# Mutating a minibinder against damage-inducible protein DinB

The target was damage-inducible protein DinB.

Target sequence: MKSFFQNSFEYTHHCNQQVIDTLIGHPVLFKGKISVLTSHTLNAHHIWNHRILGALPTFSVWQELGLKQLKTINTENFEKSIHILHQIQLNENISYTNSKGQAYTNSVVDILFHIINHSTYHRGQLISLLKEKGLPPLITDYIFYKR

Starting minibinder sequence: MKIELAYYKLYGNLRLVLLEIVEKIDDDAYKYKAIIYNERTGKFFEQEGKIFKSDLDRMLASLR

The two are predicted to dock like this:
Amino acid sequence: MKSFFQNSFEYTHHCNQQVIDTLIGHPVLFKGKISVLTSHTLNAHHIWNHRILGALPTFSVWQELGLKQLKTINTENFEKSIHILHQIQLNENISYTNSKGQAYTNSVVDILFHIINHSTYHRGQLISLLKEKGLPPLITDYIFYKR
Amino acid sequence: MKIELAYYKLYGNLRLVLLEIVEKIDDDAYKYKAIIYNERTGKFFEQEGKIFKSDLDRMLASLR
């Protein structure tokens, strides 16, 4: 259902922005694994949106982004996903080639769920890493967002 | 417009060498033609498709 995905992308954007705001407030932490995973989360979302939309992706999957780019990229990713929800049928199949040159086909609904699930997975890793650096843990449980 | 790139890294094993903006599709996107280098095969090939204006602007800004 499109409304479920819209709520899920709103949640994903909100929680990603909480991580980004934390890193803006603690810029010395934006390096190493924290930088790689934050960037990868946003890069993967960008690439998947572009595969659905038939446009040239301009980030590579493991490219490290600049701290000052993160908010804009997170917002653009969200806007493109919402555009997909409004313009493309969820049962449509998307053919694409992965980074190793292998061809695959997946439905739009499965790709959109993958974006949400992948973002949540890496956000869990990022929250743990930030906690190890001494920051208060971010509370990003979906049910709290819905209260 | 034709833009020579210094093997700009795309995802995977691909590098963008030459990008030609052919025409505006709408307010947010352009049709492009490109020459792309595949690092895995060592070969160049031509590709055409769509590029979003925001992606193009960000890429061009990164070259300065």

All structures and binding effects described here were predicted by computation, not measured in a laboratory.

## 1. L18I

The L18I mutant scored about level with the starting design, which remained the running best. Position 18 lay in the binder's third strand, and neither leucine nor isoleucine made lasting contact with DinB. Isoleucine's β-branched shape generally suits strands, but that brought no evident benefit here.

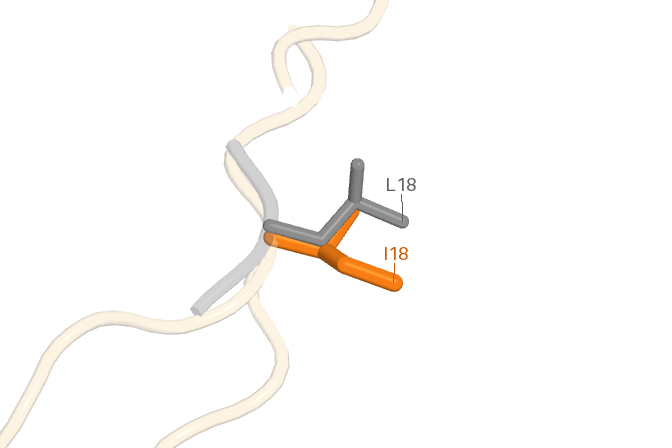
Close-up of L18I, with the old side chain gray and the new one orange; target residues, blue when present, are too distant to be drawn. These views use one predicted model apiece and draw its polar contacts as dashes; the text counts only contacts that most of the models share.

## 2. K50F

K50F, in the binder's fifth strand, was far inferior to the running best by the score. The lysine had hydrogen-bonded to the backbone of target L53 and rested against target A55. Phenylalanine lost both interactions and kept only the main-chain hydrogen bond with target L56, although binder I51 gained contact with that same leucine. A phenyl ring cannot replace lysine's amino group as a hydrogen-bond donor, which probably contributed to the drop.

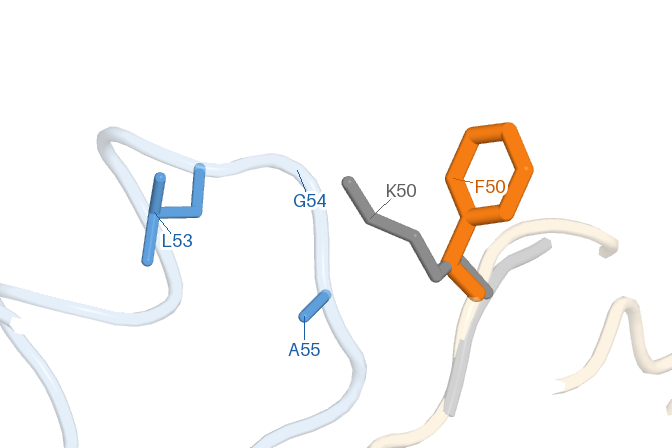
K50F on the binder, shown with target L53, G54 and A55.

## 3. I25L

By the score, I25L was superior to the starting design, and this mutant became the running best. The residue sat in the binder's third strand and had no persistent contact with DinB before or after the mutation, so the contacts did not explain the gain. Leucine may have fitted the binder's own fold better, but that is conjecture.

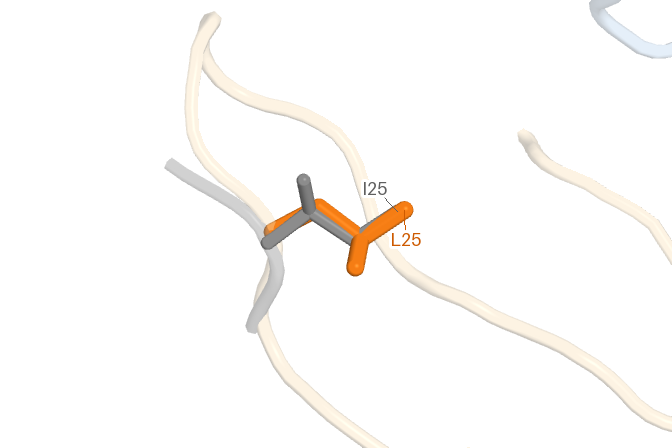
The binder's I25L mutation, with no target residue near enough to draw.

## 4. R58K

Adding R58K in the binder's helix gave a mutant far inferior by the score to the running best. Like arginine, lysine leaned on target F59 and formed a salt bridge with target E76. Elsewhere, binder Y11 lost contact with target V61, binder R40 gained a hydrogen bond to the backbone of target K100, and binder M59 met target T58.

These shifts offered no clear reason for so large a loss. Arginine's flat, branched guanidinium group may have engaged the aromatic ring and the carboxylate with better geometry than lysine's amino group could.

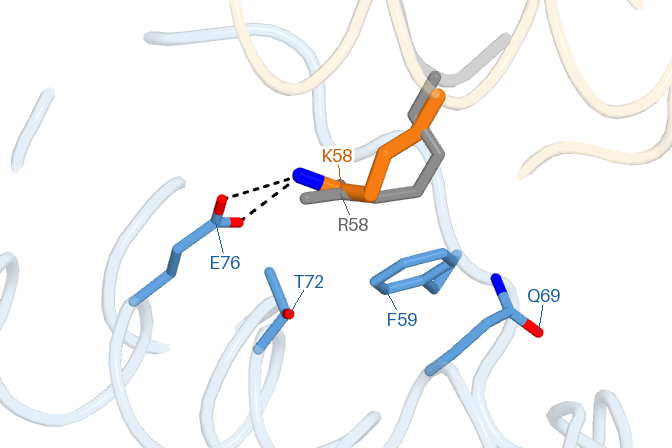
R58K on the binder beside target F59, Q69, T72 and E76.

## 5. F52Y

F52Y also proved far inferior to the running best by the score. From the binder's fifth strand, phenylalanine had nestled among target H50, L53, A55 and K80. Tyrosine kept the others but lost H50, while binder R40 picked up a hydrogen bond to the backbone of target K100. The added hydroxyl made no hydrogen bond to DinB, and its bulk or polarity may have shifted the ring in a site better suited to a nonpolar one.

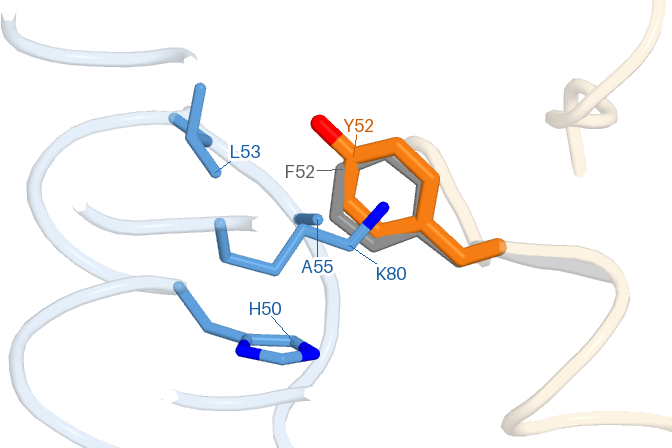
The binder's F52Y mutation among target H50, L53, A55 and K80.

## 6. Y11M

The Y11M mutant was superior by the score and took over as the running best, now I25L/Y11M. In the binder's second strand, tyrosine had lain against target I47, R51, V61, N98 and S99, with hydrogen bonds to R51 and the S99 backbone. Methionine retained only the packing against target I47, R51 and V61.

The prediction therefore improved even though contacts were lost. A flexible, nonpolar side chain may have fitted this patch more comfortably, and tyrosine's hydrogen bonds may not have repaid the cost of taking its hydroxyl out of water.

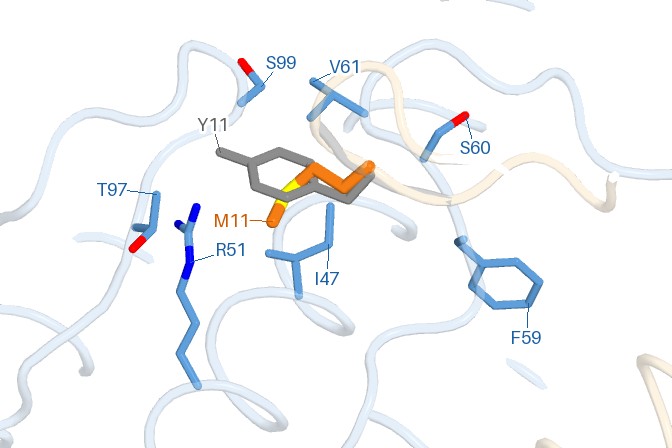
Y11M on the binder, with target I47, R51, F59, S60, V61, T97 and S99.

## 7. N13D

N13D left the score essentially unchanged and was not carried forward. This binder loop residue only grazed target S99, whether as asparagine or as aspartate. The two are similar in shape, and the new negative charge apparently found little nearby to attract or repel it.

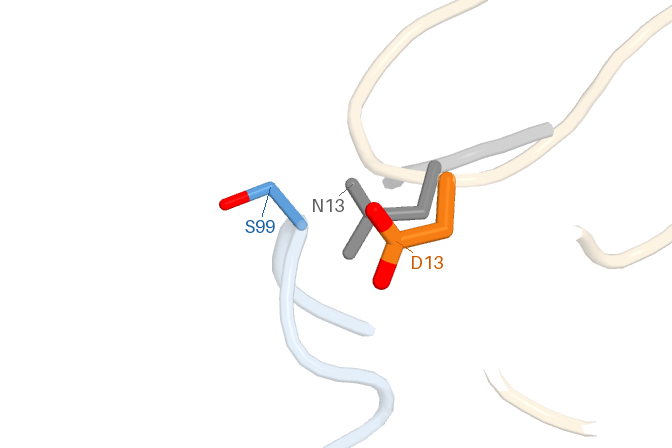
The binder's N13D mutation next to target S99.

## 8. R40Y

With R40Y, the design was far inferior by the score to the running best. The arginine, in a binder loop, had just brushed target K100 and G101, whereas tyrosine settled against K100. Binder L14 also gained contact with target S99, binder N38 hydrogen-bonded to that serine's backbone, and binder I51 reached target L56.

The added contacts did not account for the loss. Removing the charge or placing a ring in this loop may have carried a cost within the binder itself.

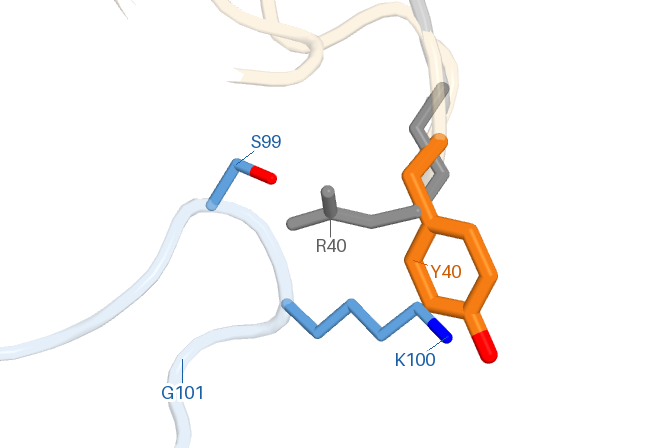
R40Y on the binder alongside target S99, K100 and G101.

## 9. L14F

The score hardly distinguished L14F from the running best, so leucine stayed. Neither side chain at this position in the binder's third strand engaged DinB consistently. Binder L10 gained contact with target L56 while binder K9 lost contact with target S60, changes that either offset each other or mattered little.

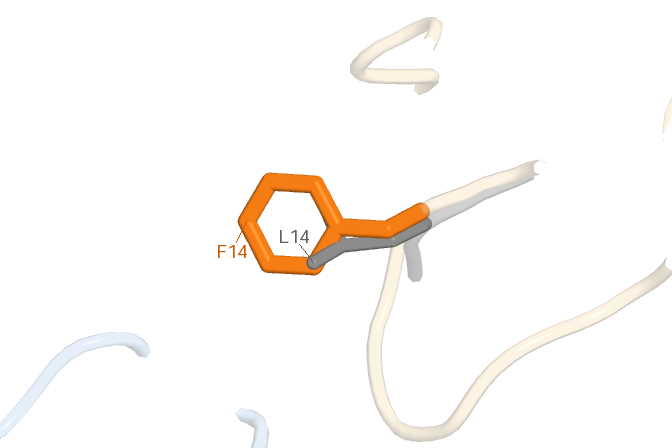
The binder's L14F mutation, with no target residue within drawing distance.

## 10. Y8P

Y8P, in the binder's second strand, came out far inferior to the running best by the score. Tyrosine had hydrogen-bonded to the backbone of target T58, whereas proline held no stable contact with DinB. Binder K9 also came off target S60, though binder L10 met target L56 and binder D55 gained a hydrogen bond to target T58.

The lost tyrosine bond was one plausible cause. Proline also lacks a backbone NH and often distorts strands, and this mutant could not separate the two effects.

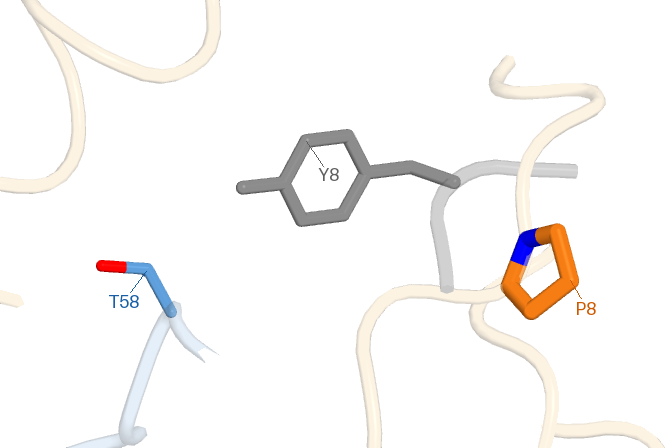
Y8P on the binder, shown with target T58.

## 11. R58K

R58K, this time made on I25L/Y11M, was again far inferior by the score. The binder's lysine preserved the salt bridge to target E76 but lost arginine's contact with target F59. Since lysine had also fared badly in mutant 4, where that contact survived, its loss could not be the whole explanation. In both backgrounds, a positive charge and a salt bridge were not enough to stand in for arginine.

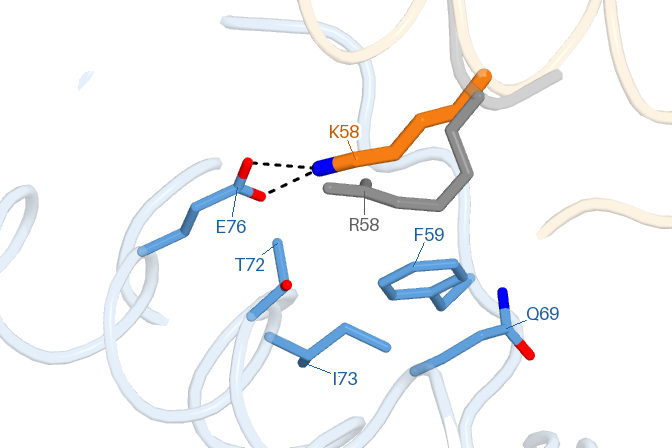
The binder's R58K mutation with target F59, Q69, T72, I73 and E76.

## 12. Y32W

The score placed Y32W, in the binder's fourth strand, as far inferior to the running best. Tryptophan lay against target L56 just as tyrosine had, but the surrounding interface shifted. Binder L10 and I51 gained contact with target L56, and binder D55 pressed against target H50.

Meanwhile, binder Y8 lost its hydrogen bond to the backbone of target T58, binder K9 left target S60, and binder M11 left target I47. All these losses fell on the second strand, suggesting that the larger ring pushed that part of the binder out of position.

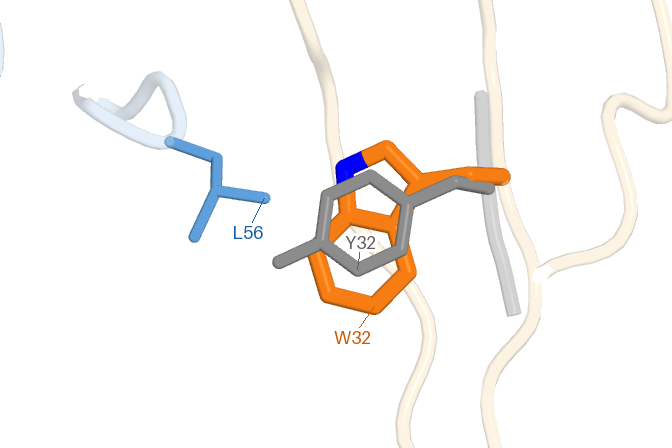
Y32W on the binder beside target L56.

## 13. K50T

Compared with the running best, K50T was far inferior by the score. The binder's threonine kept both the contact with target A55 and the main-chain hydrogen bond with target L56, but lost the hydrogen bond to the backbone of target L53. K50F had lost that same bond, which pointed to it as an important part of lysine's contribution. Threonine can donate a hydrogen bond, but was probably too short to make this one.

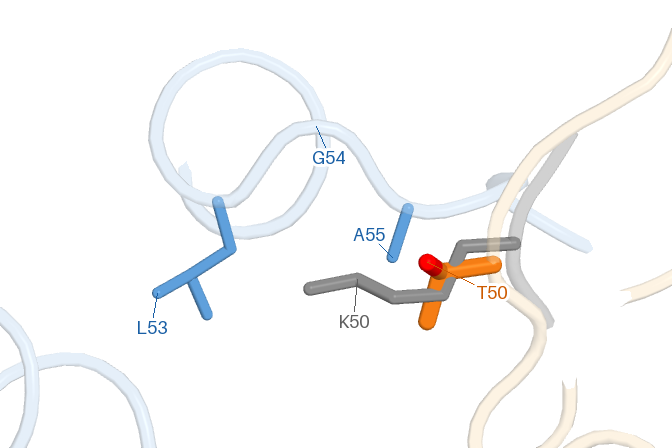
The binder's K50T mutation near target L53, G54 and A55.

## 14. R58L

R58L produced a mutant far inferior by the score to the running best. Leucine in the binder's helix made only glancing contact with target F59 and E76, so both the close packing and the salt bridge were gone. New contacts from binder I51 to target L56 and from binder M59 to target T58 did not compensate. A shorter, uncharged side chain appeared unable to serve either of arginine's partners.

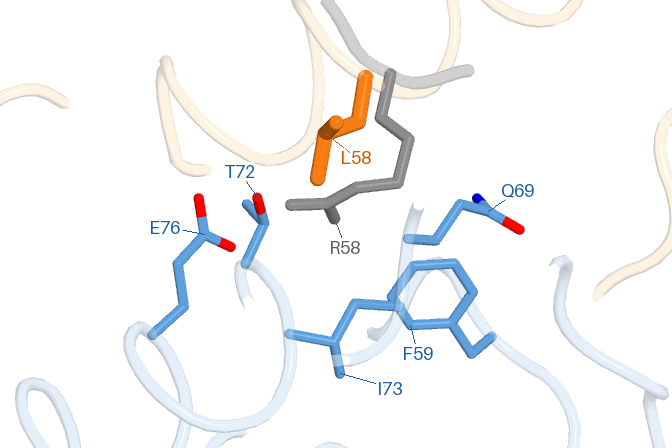
R58L on the binder, with target F59, Q69, T72, I73 and E76.

## 15. D27N

D27N was roughly tied with the running best by the score and was not kept. The aspartate, in a binder loop, had no regular partner on DinB, and asparagine only skimmed target H83. Removing a negative charge at this fringe of the interface seemed to matter little.

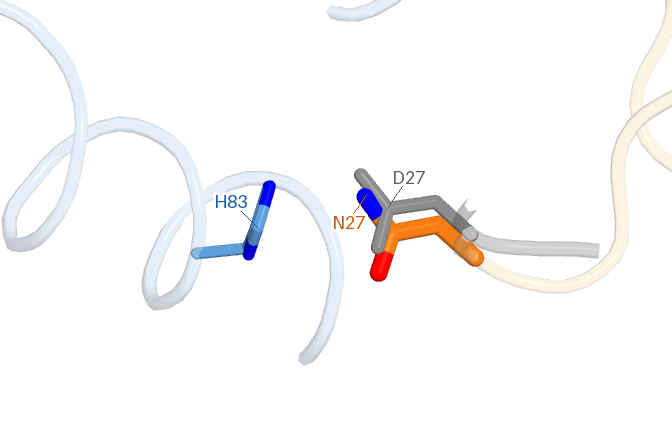
The binder's D27N mutation and target H83.

## 16. R58E

The charge reversal R58E was far inferior to the running best by the score. Binder R58 had contacted target F59 and paired with target E76, but the mutant could not be placed reliably on DinB, so its contacts were unknown. Repulsion between the new glutamate and target E76 was a reasonable inference, on top of losing the arginine shape that lysine and leucine also lacked.

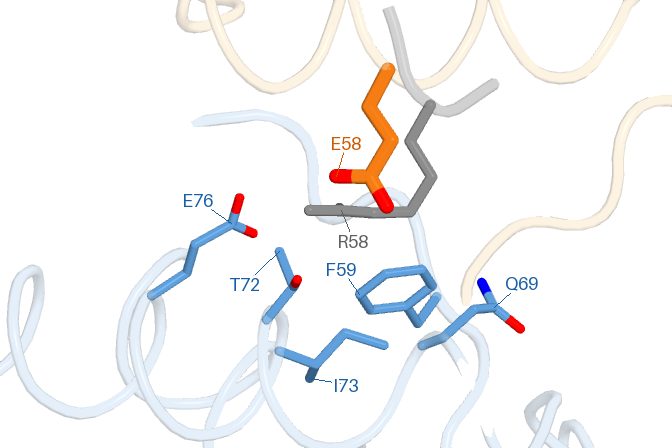
R58E on the binder, drawn with target F59, Q69, T72, I73 and E76.

## 17. D27S

D27S made no appreciable difference to the score, and the running best stood. Neither aspartate nor serine in this binder loop stayed in contact with DinB. Together with D27N, this suggested that the position accepted small polar residues with or without a charge.

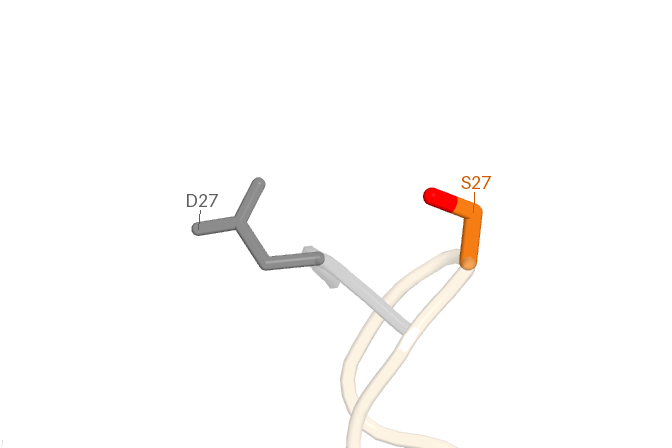
D27S with the old binder overlaid on the new pose, and no target residue close enough to draw.

## The overall best and what DinB wants from a binder

The overall best was I25L/Y11M, which was superior to the starting design by the score and had a confidently predicted interface.

Final sequence: MKIELAYYKLMGNLRLVLLEIVEKLDDDAYKYKAIIYNERTGKFFEQEGKIFKSDLDRMLASLR

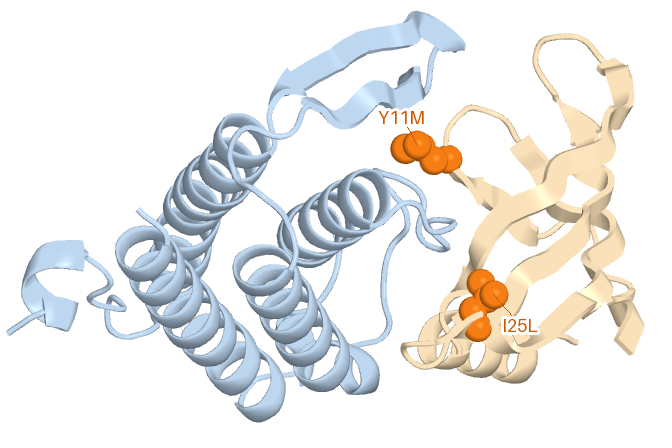
The whole final complex, with DinB pale blue, the binder pale orange and the side chains changed by I25L/Y11M as orange spheres.

The predictions favored arginine at binder position 58, spanning target F59 and E76, and lysine at binder position 50, long enough to hydrogen-bond to the backbone of target L53. They preferred phenylalanine to tyrosine at binder position 52, among target H50, L53, A55 and K80, and methionine to tyrosine at binder position 11, against target I47, R51 and V61. They also favored keeping binder Y8, bonded to the backbone of target T58, and binder Y32, against target L56.

Binder K9 on target S60 and binder D55 on target H50 and T58 completed the modelled interface. Neither was mutated, so any cost of D55 lying near the like-charged target E76 went untested. Away from the main contacts, leucine was favored at binder position 25, while the mutations tried at 13, 14, 18 and 27 were about neutral.

On the binder, the predictions argued against replacing R58, even with lysine, or giving up K50's long hydrogen-bond donor. They also disfavored proline at position 8, tryptophan at 32, and tyrosine at 40 or 52. Extra contacts alone were a poor guide to predicted binding, which seemed to depend more on each side chain's reach, shape and polarity.